# Redesigning a minibinder against a monooxygenase

The target is a monooxygenase from Pseudomonadota.

Target sequence: MIYEIALLPVHKEQIETFRQAFAEVAPLLTRAKGYLGHMLAQGIETPERFNLIVRWASLEDHTPGFEASDDHQAFMQGLEAYFSAEPQVYHIEGTAFA

Starting binder: GLSKEERKALAALRKRIAEIKKKNKGLKIKKITVRTRAYEDKNGDENLLFMYALKSENGRLFFIYIKVKVEKQ

The predicted pose of the binder on its target:
Amino acid sequence: MIYEIALLPVHKEQIETFRQAFAEVAPLLTRAKGYLGHMLAQGIETPERFNLIVRWASLEDHTPGFEASDDHQAFMQGLEAYFSAEPQVYHIEGTAFA
Amino acid sequence: GLSKEERKALAALRKRIAEIKKKNKGLKIKKITVRTRAYEDKNGDENLLFMYALKSENGRLFFIYIKVKVEKQ
């Protein structure tokens, strides 16, 4: 089971509008080949930092699969104005929580 | 030296930056980073995905994705 971890720093004054913008573009993510679910998790210590956690059937379904798609471009275009710094993206492999 | 694919990607990037600057007068790009991934398209051809992140002097971010087909020599 592959998980994408995307660390999304958001402008402090735009947290609520960021959530709305994410909801509007979420279908571009959720319809992707290999998509198996996601969570947009707000930081507790730093509420302007979000974690987008996405389950993928394979690493290749996310990168390069989704990342090369027009849907990904539109997804990022809908969100880029909200980012206060470059998102950091990495992948982990694991099973369900024990 | 830059590969043929890298030169094509940079040419496309310059065009996209010009479009962004036209819509955002006074914008100055401070930093550009890139990530690159190889992929196979639906026809079985190898391509490179260039994922650029641009940061302006006033802290705005822009993401530009350029796809270049790899030509066999």

All structures and binding effects here are computed rather than measured, so they may be mistaken.

## Round 1: F62R and F63Y

Do F62R and F63Y make the binder stick better than its parent, the best design so far? No, predicted binding is far worse. On the binder's third strand, F63 nestles among target residues M76, E80, F83 and P87, with a backbone hydrogen bond to E80, which binder F62 only grazes. The variant cannot be placed reliably, so its contacts cannot tell us which mutation is responsible.

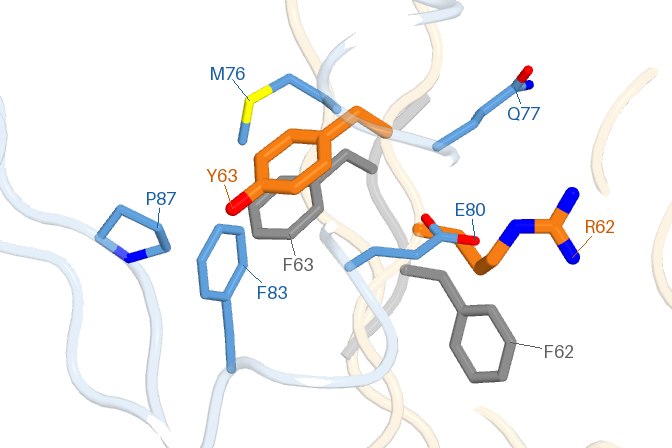
F63Y and F62R near target M76, E80, F83 and P87, with old side chains gray, new ones orange and target residues blue. Throughout, dashed lines are the polar contacts of just the one model drawn; the text counts only contacts that most of the models share.

## Round 2: M51H and Y65T

True or false: M51H and Y65T change binding very little. False; modelled binding deteriorates. Binder M51, on the second strand, rests against target E67, while Y65, on the third, lies along the target helix at H72, Q73 and M76. Both replacements merely brush the surface. Threonine may be too short to offer anything in place of the ring's contacts, though the histidine could share the blame.

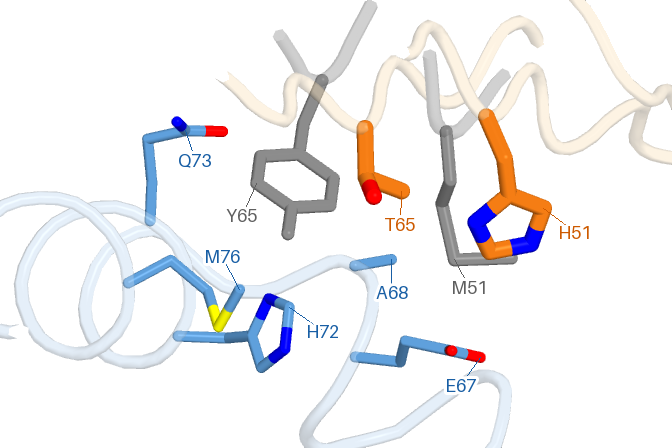
Y65T and M51H beside target E67, A68, H72, Q73 and M76.

## Round 3: A53T and L61F

Gain, loss or no change from A53T and L61F? A predicted gain, and both mutations enter the parent. On the third strand, F61 keeps leucine's contacts with target F83 and A85 and extends to E86. T53, on the second strand, touches target E86 as alanine did. The broader aromatic side chain plausibly covers this target loop better, but the two effects are not separated.

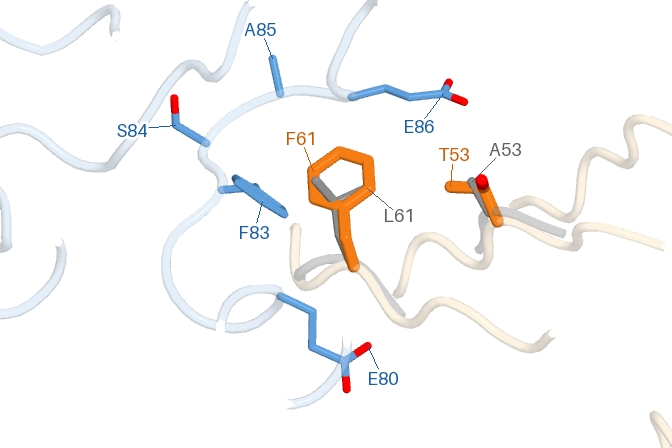
L61F and A53T by target F83, S84, A85 and E86.

## Round 4: K25P and Y65F

Do K25P and Y65F tighten the binder's grip? No, predicted binding stays roughly where it was, and the parent stands. Binder position 25 sits in a loop and makes no lasting target contact in either form. F65 meets target H72, Q73 and M76 just as tyrosine does, suggesting that the hydroxyl adds little.

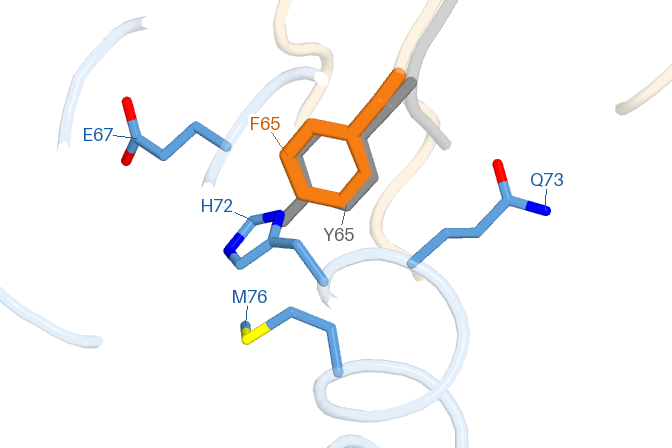
Y65F alongside target E67, H72, Q73 and M76.

## Round 5: F62N and F63Y

True or false: F62N and F63Y leave binding much as it is. False; it is predicted to fall sharply. Binder N62 keeps contact with target E80 and adds a hydrogen bond to it. However, Y63 loses target P87, and binder Y65 slips off target M76. An added hydroxyl at 63 may suit this largely nonpolar patch poorly, although removing the ring at 62 could also matter.

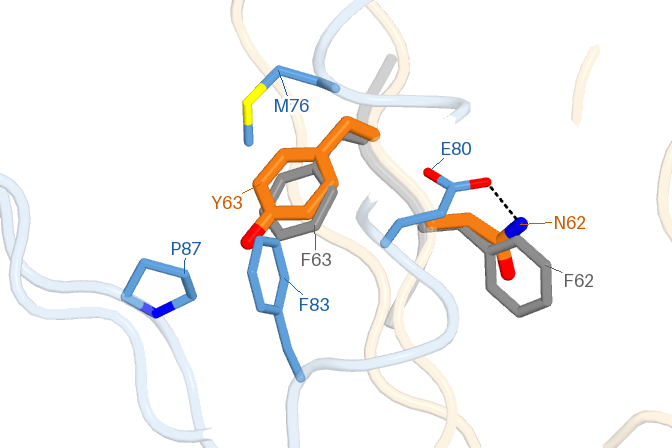
F63Y and F62N with target M76, E80, F83 and P87.

## Round 6: F61H and K67L

Do F61H and K67L bring a gain, a loss or no change? A large predicted loss. The more polar H61 retains target A85 but lets go of F83 and E86. Further along the third strand, K67 forms a salt bridge with target D70 and a hydrogen bond to the backbone of target A68. Leucine still touches A68, but its hydrocarbon side chain can make neither bond.

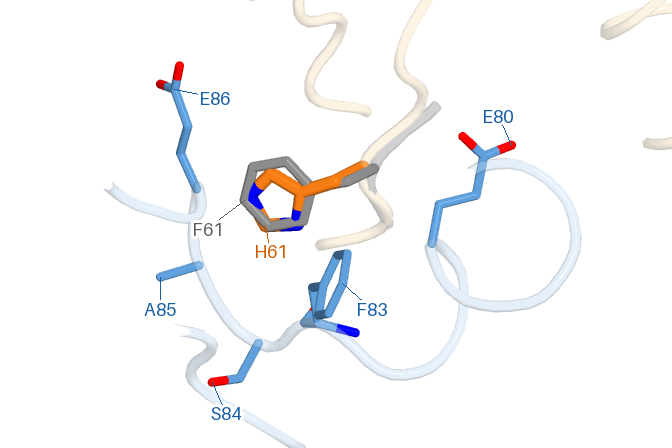
F61H near target F83, A85 and E86.

## Round 7: T33K and L49V

Does the binder hold on better with T33K and L49V? Yes, computed binding improves, and both are carried forward. T33, on the first strand, hardly reaches target E86, whereas the longer, positively charged lysine lies against it and forms a salt bridge. On the second strand, the smaller V49 keeps target A68 but gives up E67. The new charge pair is an appealing explanation, though it is not tested alone.

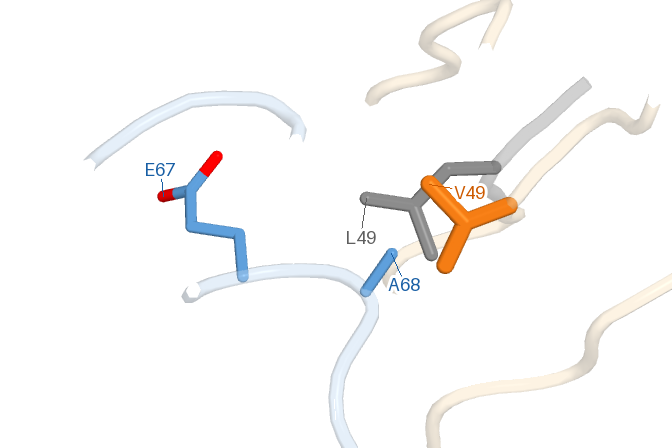
L49V next to target E67 and A68.

## Round 8: K33L, F61L and K67M

True or false: K33L, F61L and K67M make little difference. False; expected binding is much poorer, with no dependable bound structure. Neither leucine nor methionine can replace the lysines' salt bridges to target E86 and D70, and binder position 61 loses its ring beside target F83. Any of these losses could contribute.

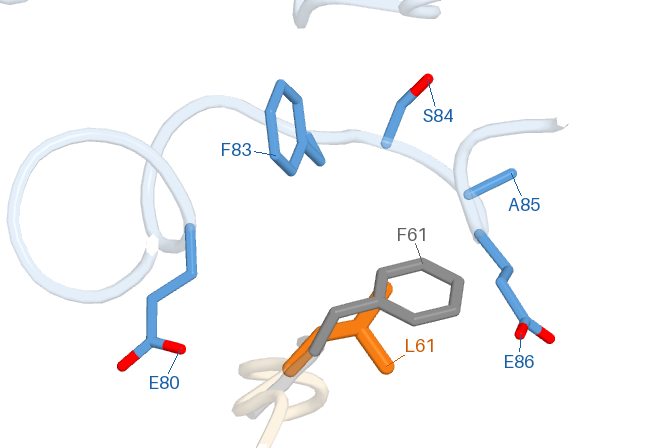
F61L beside target F83, A85 and E86.

## Round 9: Y39I, T53H and F63W

Gain, loss or no change from Y39I, T53H and F63W? A steep loss in modelled binding. Y39, on the first strand, leans on target P64 and A68, which isoleucine only skims. H53 likewise scarcely meets target E86. W63 keeps phenylalanine's contacts, but binder K67 loses its hydrogen bond to target A68. Altered bulk at several sites may shift how the strands sit.

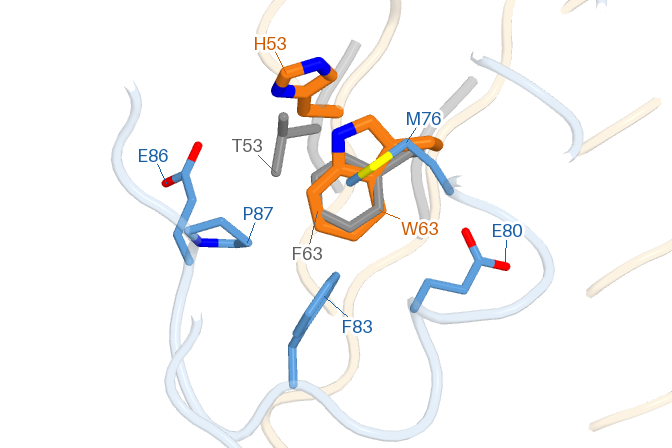
F63W and T53H among target M76, E80, F83, E86 and P87.

## Round 10: R16Y and F61Q

Do R16Y and F61Q help the binder stick? No, predicted binding is far weaker, and the variant's placement is uncertain. R16, in the binder's first helix, is only at the fringe of target Q73, while binder F61 covers target F83, A85 and E86. Trading that ring for a polar amide looks costly, but this is an inference from the parent.

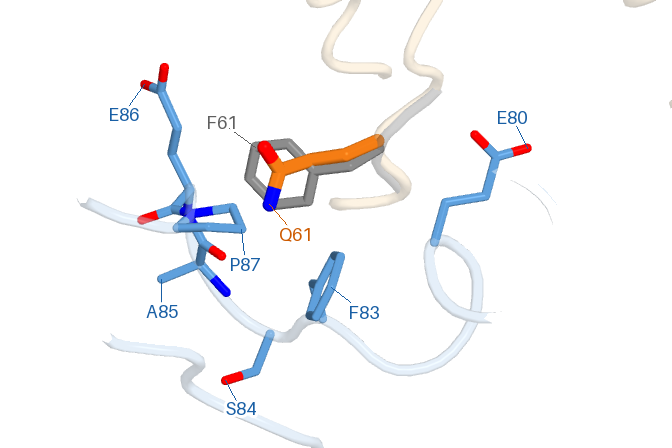
F61Q, laid onto the parent's pose, near target F83, A85 and E86.

## Round 11: K25P, M51L and Y65Q

True or false: K25P, M51L and Y65Q hardly affect binding. False; predicted binding improves, and all three join the parent. Q65 gives up tyrosine's contacts with target H72 and M76, keeps Q73 and gains A68. It also hydrogen-bonds to the target backbone at E67, A68 and S69, a job that suits a flexible amide.

Binder L51 touches target E67 as methionine did, and P25 stays clear of the interface. Round 4 hints that the proline matters little, but leucine may share the credit with glutamine.

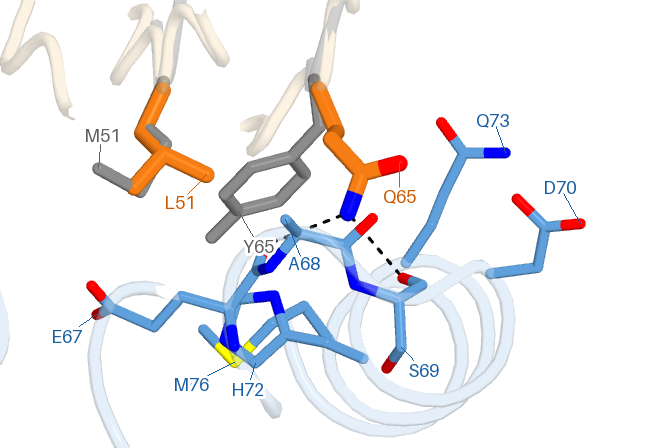
Y65Q and M51L by target E67, A68, S69, H72, Q73 and M76.

## Round 12: A38L, L51R and F63L

Is it a gain, a loss or no change with A38L, L51R and F63L? A heavy predicted loss, with no trustworthy pose. A38, on the first strand, only grazes target P64. Arginine at 51 might seem a natural partner for target E67, but any benefit is hidden in a variant that also removes the binder's ring from between target M76, F83 and P87.

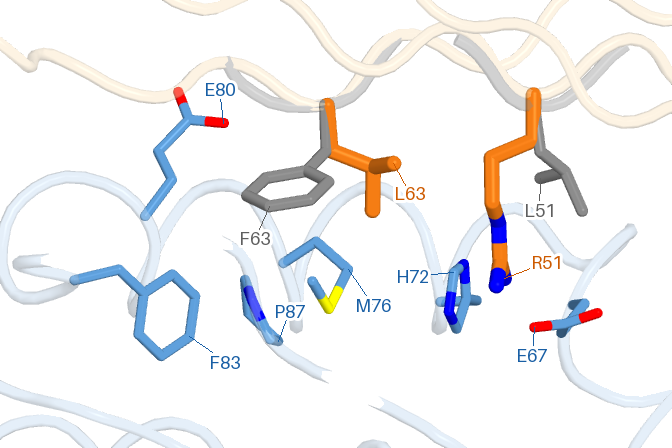
F63L and L51R, laid onto the parent's pose, with target E67, M76, F83 and P87.

## Round 13: R37Q, F61Y and Q65R

Do R37Q, F61Y and Q65R strengthen binding? No, it is expected to be much weaker. In the parent, first-strand R37 hydrogen-bonds to target T63 and rests on P64. The variant shortens that side chain, adds a hydroxyl near target F83 and swaps the backbone-binding Q65 for a longer, charged residue. Without a reliable complex, the cause stays open.

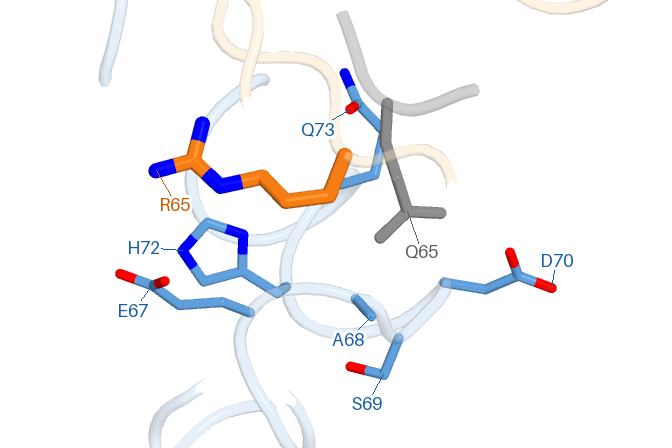
Q65R near target E67, A68, S69 and Q73.

## Round 14: E6D and K31R

True or false: E6D and K31R change binding very little. True, according to the prediction, so neither is kept. Binder position 6, in the first helix, has no persistent target contact. R31, on the first strand, gains a salt bridge to target E86. Since binder K33 already pairs with that glutamate, another positive charge may be redundant.

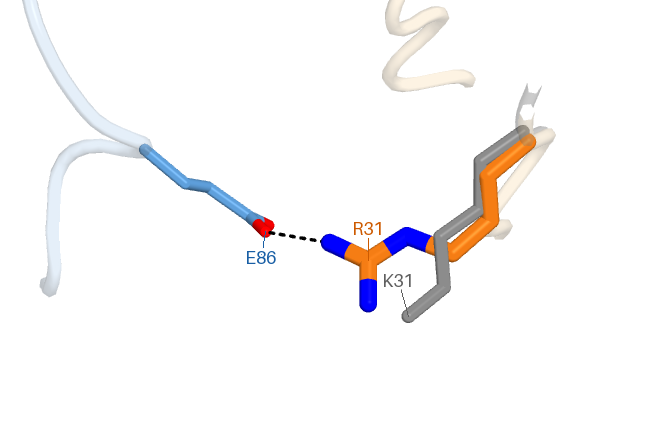
K31R with target E86.

## Round 15: E6D and R37I

Gain, loss or no change from E6D and R37I? A computed loss. Binder I37 keeps target P64 and picks up E67, but its side chain cannot hydrogen-bond to T63. E6D again makes no lasting contact and looked harmless in round 14. That points to R37I, whose extra nonpolar contact apparently fails to replace arginine's polar one.

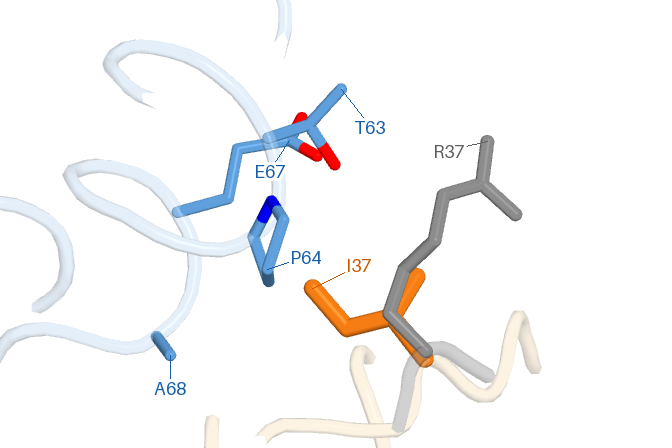
R37I beside target T63, P64, E67 and A68.

## Round 16: T36V, A38P and F50Y

Does the binder stick better with T36V, A38P and F50Y? No, modelled binding is about the same, and the parent stays. Binder positions 36 and 50, on the first and second strands, do not steadily engage the target before or after. P38 brushes target P64 as lightly as alanine does, so the interface is essentially unchanged.

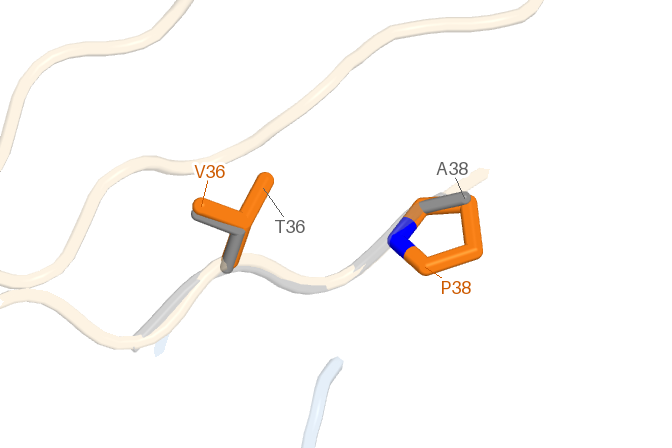
A38P and T36V, with no target residue close enough to be drawn.

## Round 17: Y39F and F63M

True or false: binding hardly moves with Y39F and F63M. False; the predicted drop is large. Binder F39 still meets target P64 and A68. M63 keeps target M76, F83 and P87 and the backbone hydrogen bond, losing only its packing against E80. So small a change does not explain the size of the drop; the flat ring at 63 or the hydroxyl at 39 may matter more than contacts reveal.

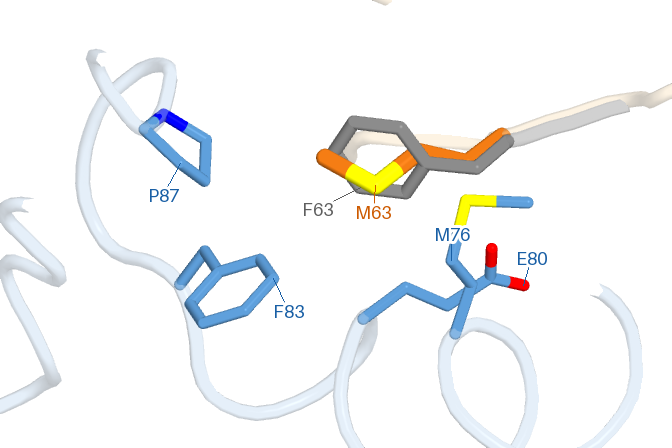
F63M among target M76, E80, F83 and P87.

## Round 18: R37S, F62Y and Q65L

Do R37S, F62Y and Q65L yield a gain, a loss or neither? A major predicted loss. The short S37 drops the hydrogen bond to target T63, and Y62 nearly loses touch with target E80. Binder L65 still contacts target A68 but lacks the amide to bond with the backbone there. The lost hydrogen bonds probably contribute.

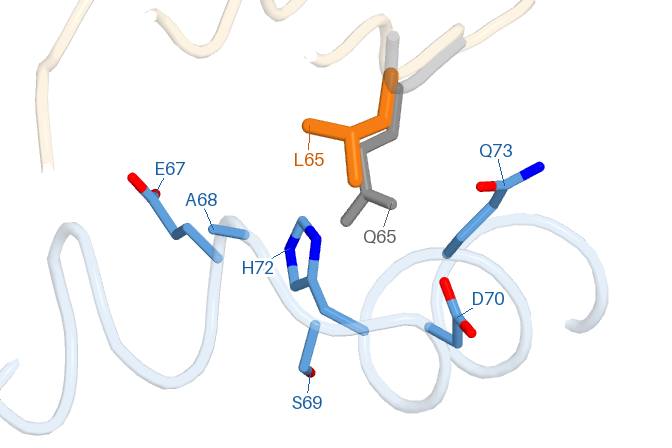
Q65L alongside target E67, A68, S69 and Q73.

## Round 19: T53K, F61S and F63I

Do T53K, F61S and F63I improve the binder's hold? No, computed binding is far worse, and no convincing pose emerges. Lysine brings a positive charge near target E86, but the binder loses both rings that flank target F83. Small, polar serine and branched isoleucine are probably poor substitutes for those flat surfaces.

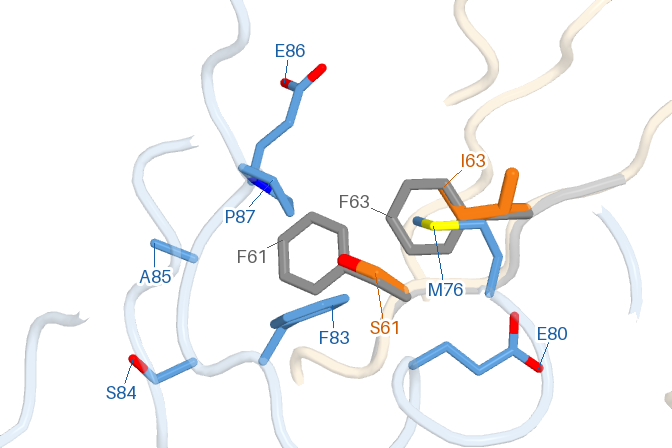
F63I and F61S, laid onto the parent's pose, near target M76, F83, A85 and P87.

## The best design

The round 11 design is the best overall and is predicted to bind far better than the start. It carries K25P, T33K, L49V, M51L, A53T, L61F and Y65Q.

Final binder: GLSKEERKALAALRKRIAEIKKKNPGLKIKKIKVRTRAYEDKNGDENLVFLYTLKSENGRFFFIQIKVKVEKQ

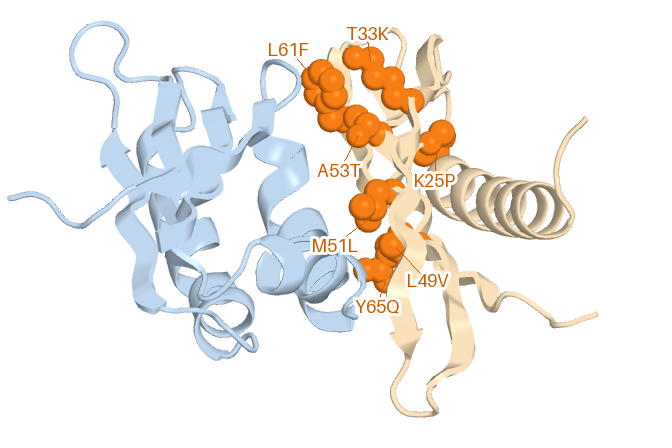
The whole final complex, with the target pale blue, the binder pale orange and side chains that differ from the start as orange spheres.

## What this target wants

The predictions favor phenylalanine at binder positions 61 and 63, covering the target patch formed by M76, F83, A85 and P87. Every variant that replaces either phenylalanine fares far worse, even with another aromatic, although each also carries other mutations.

Around that patch, they favor polar side chains with specific partners. Binder K33, R35 and K67 pair with target E86, E67 and D70, respectively. Binder R37 hydrogen-bonds to target T63, and binder Q65 to the target backbone from E67 to S69. The binder's Y39, V49, L51, T53 and F62 fill out the packing.

The changes to avoid, on these predictions, are replacing the rings at 61 and 63 and trading salt bridges or hydrogen bonds for nonpolar contact. Little is expected from doubling up positive charge at target E86 or from mutating positions that do not reach the target.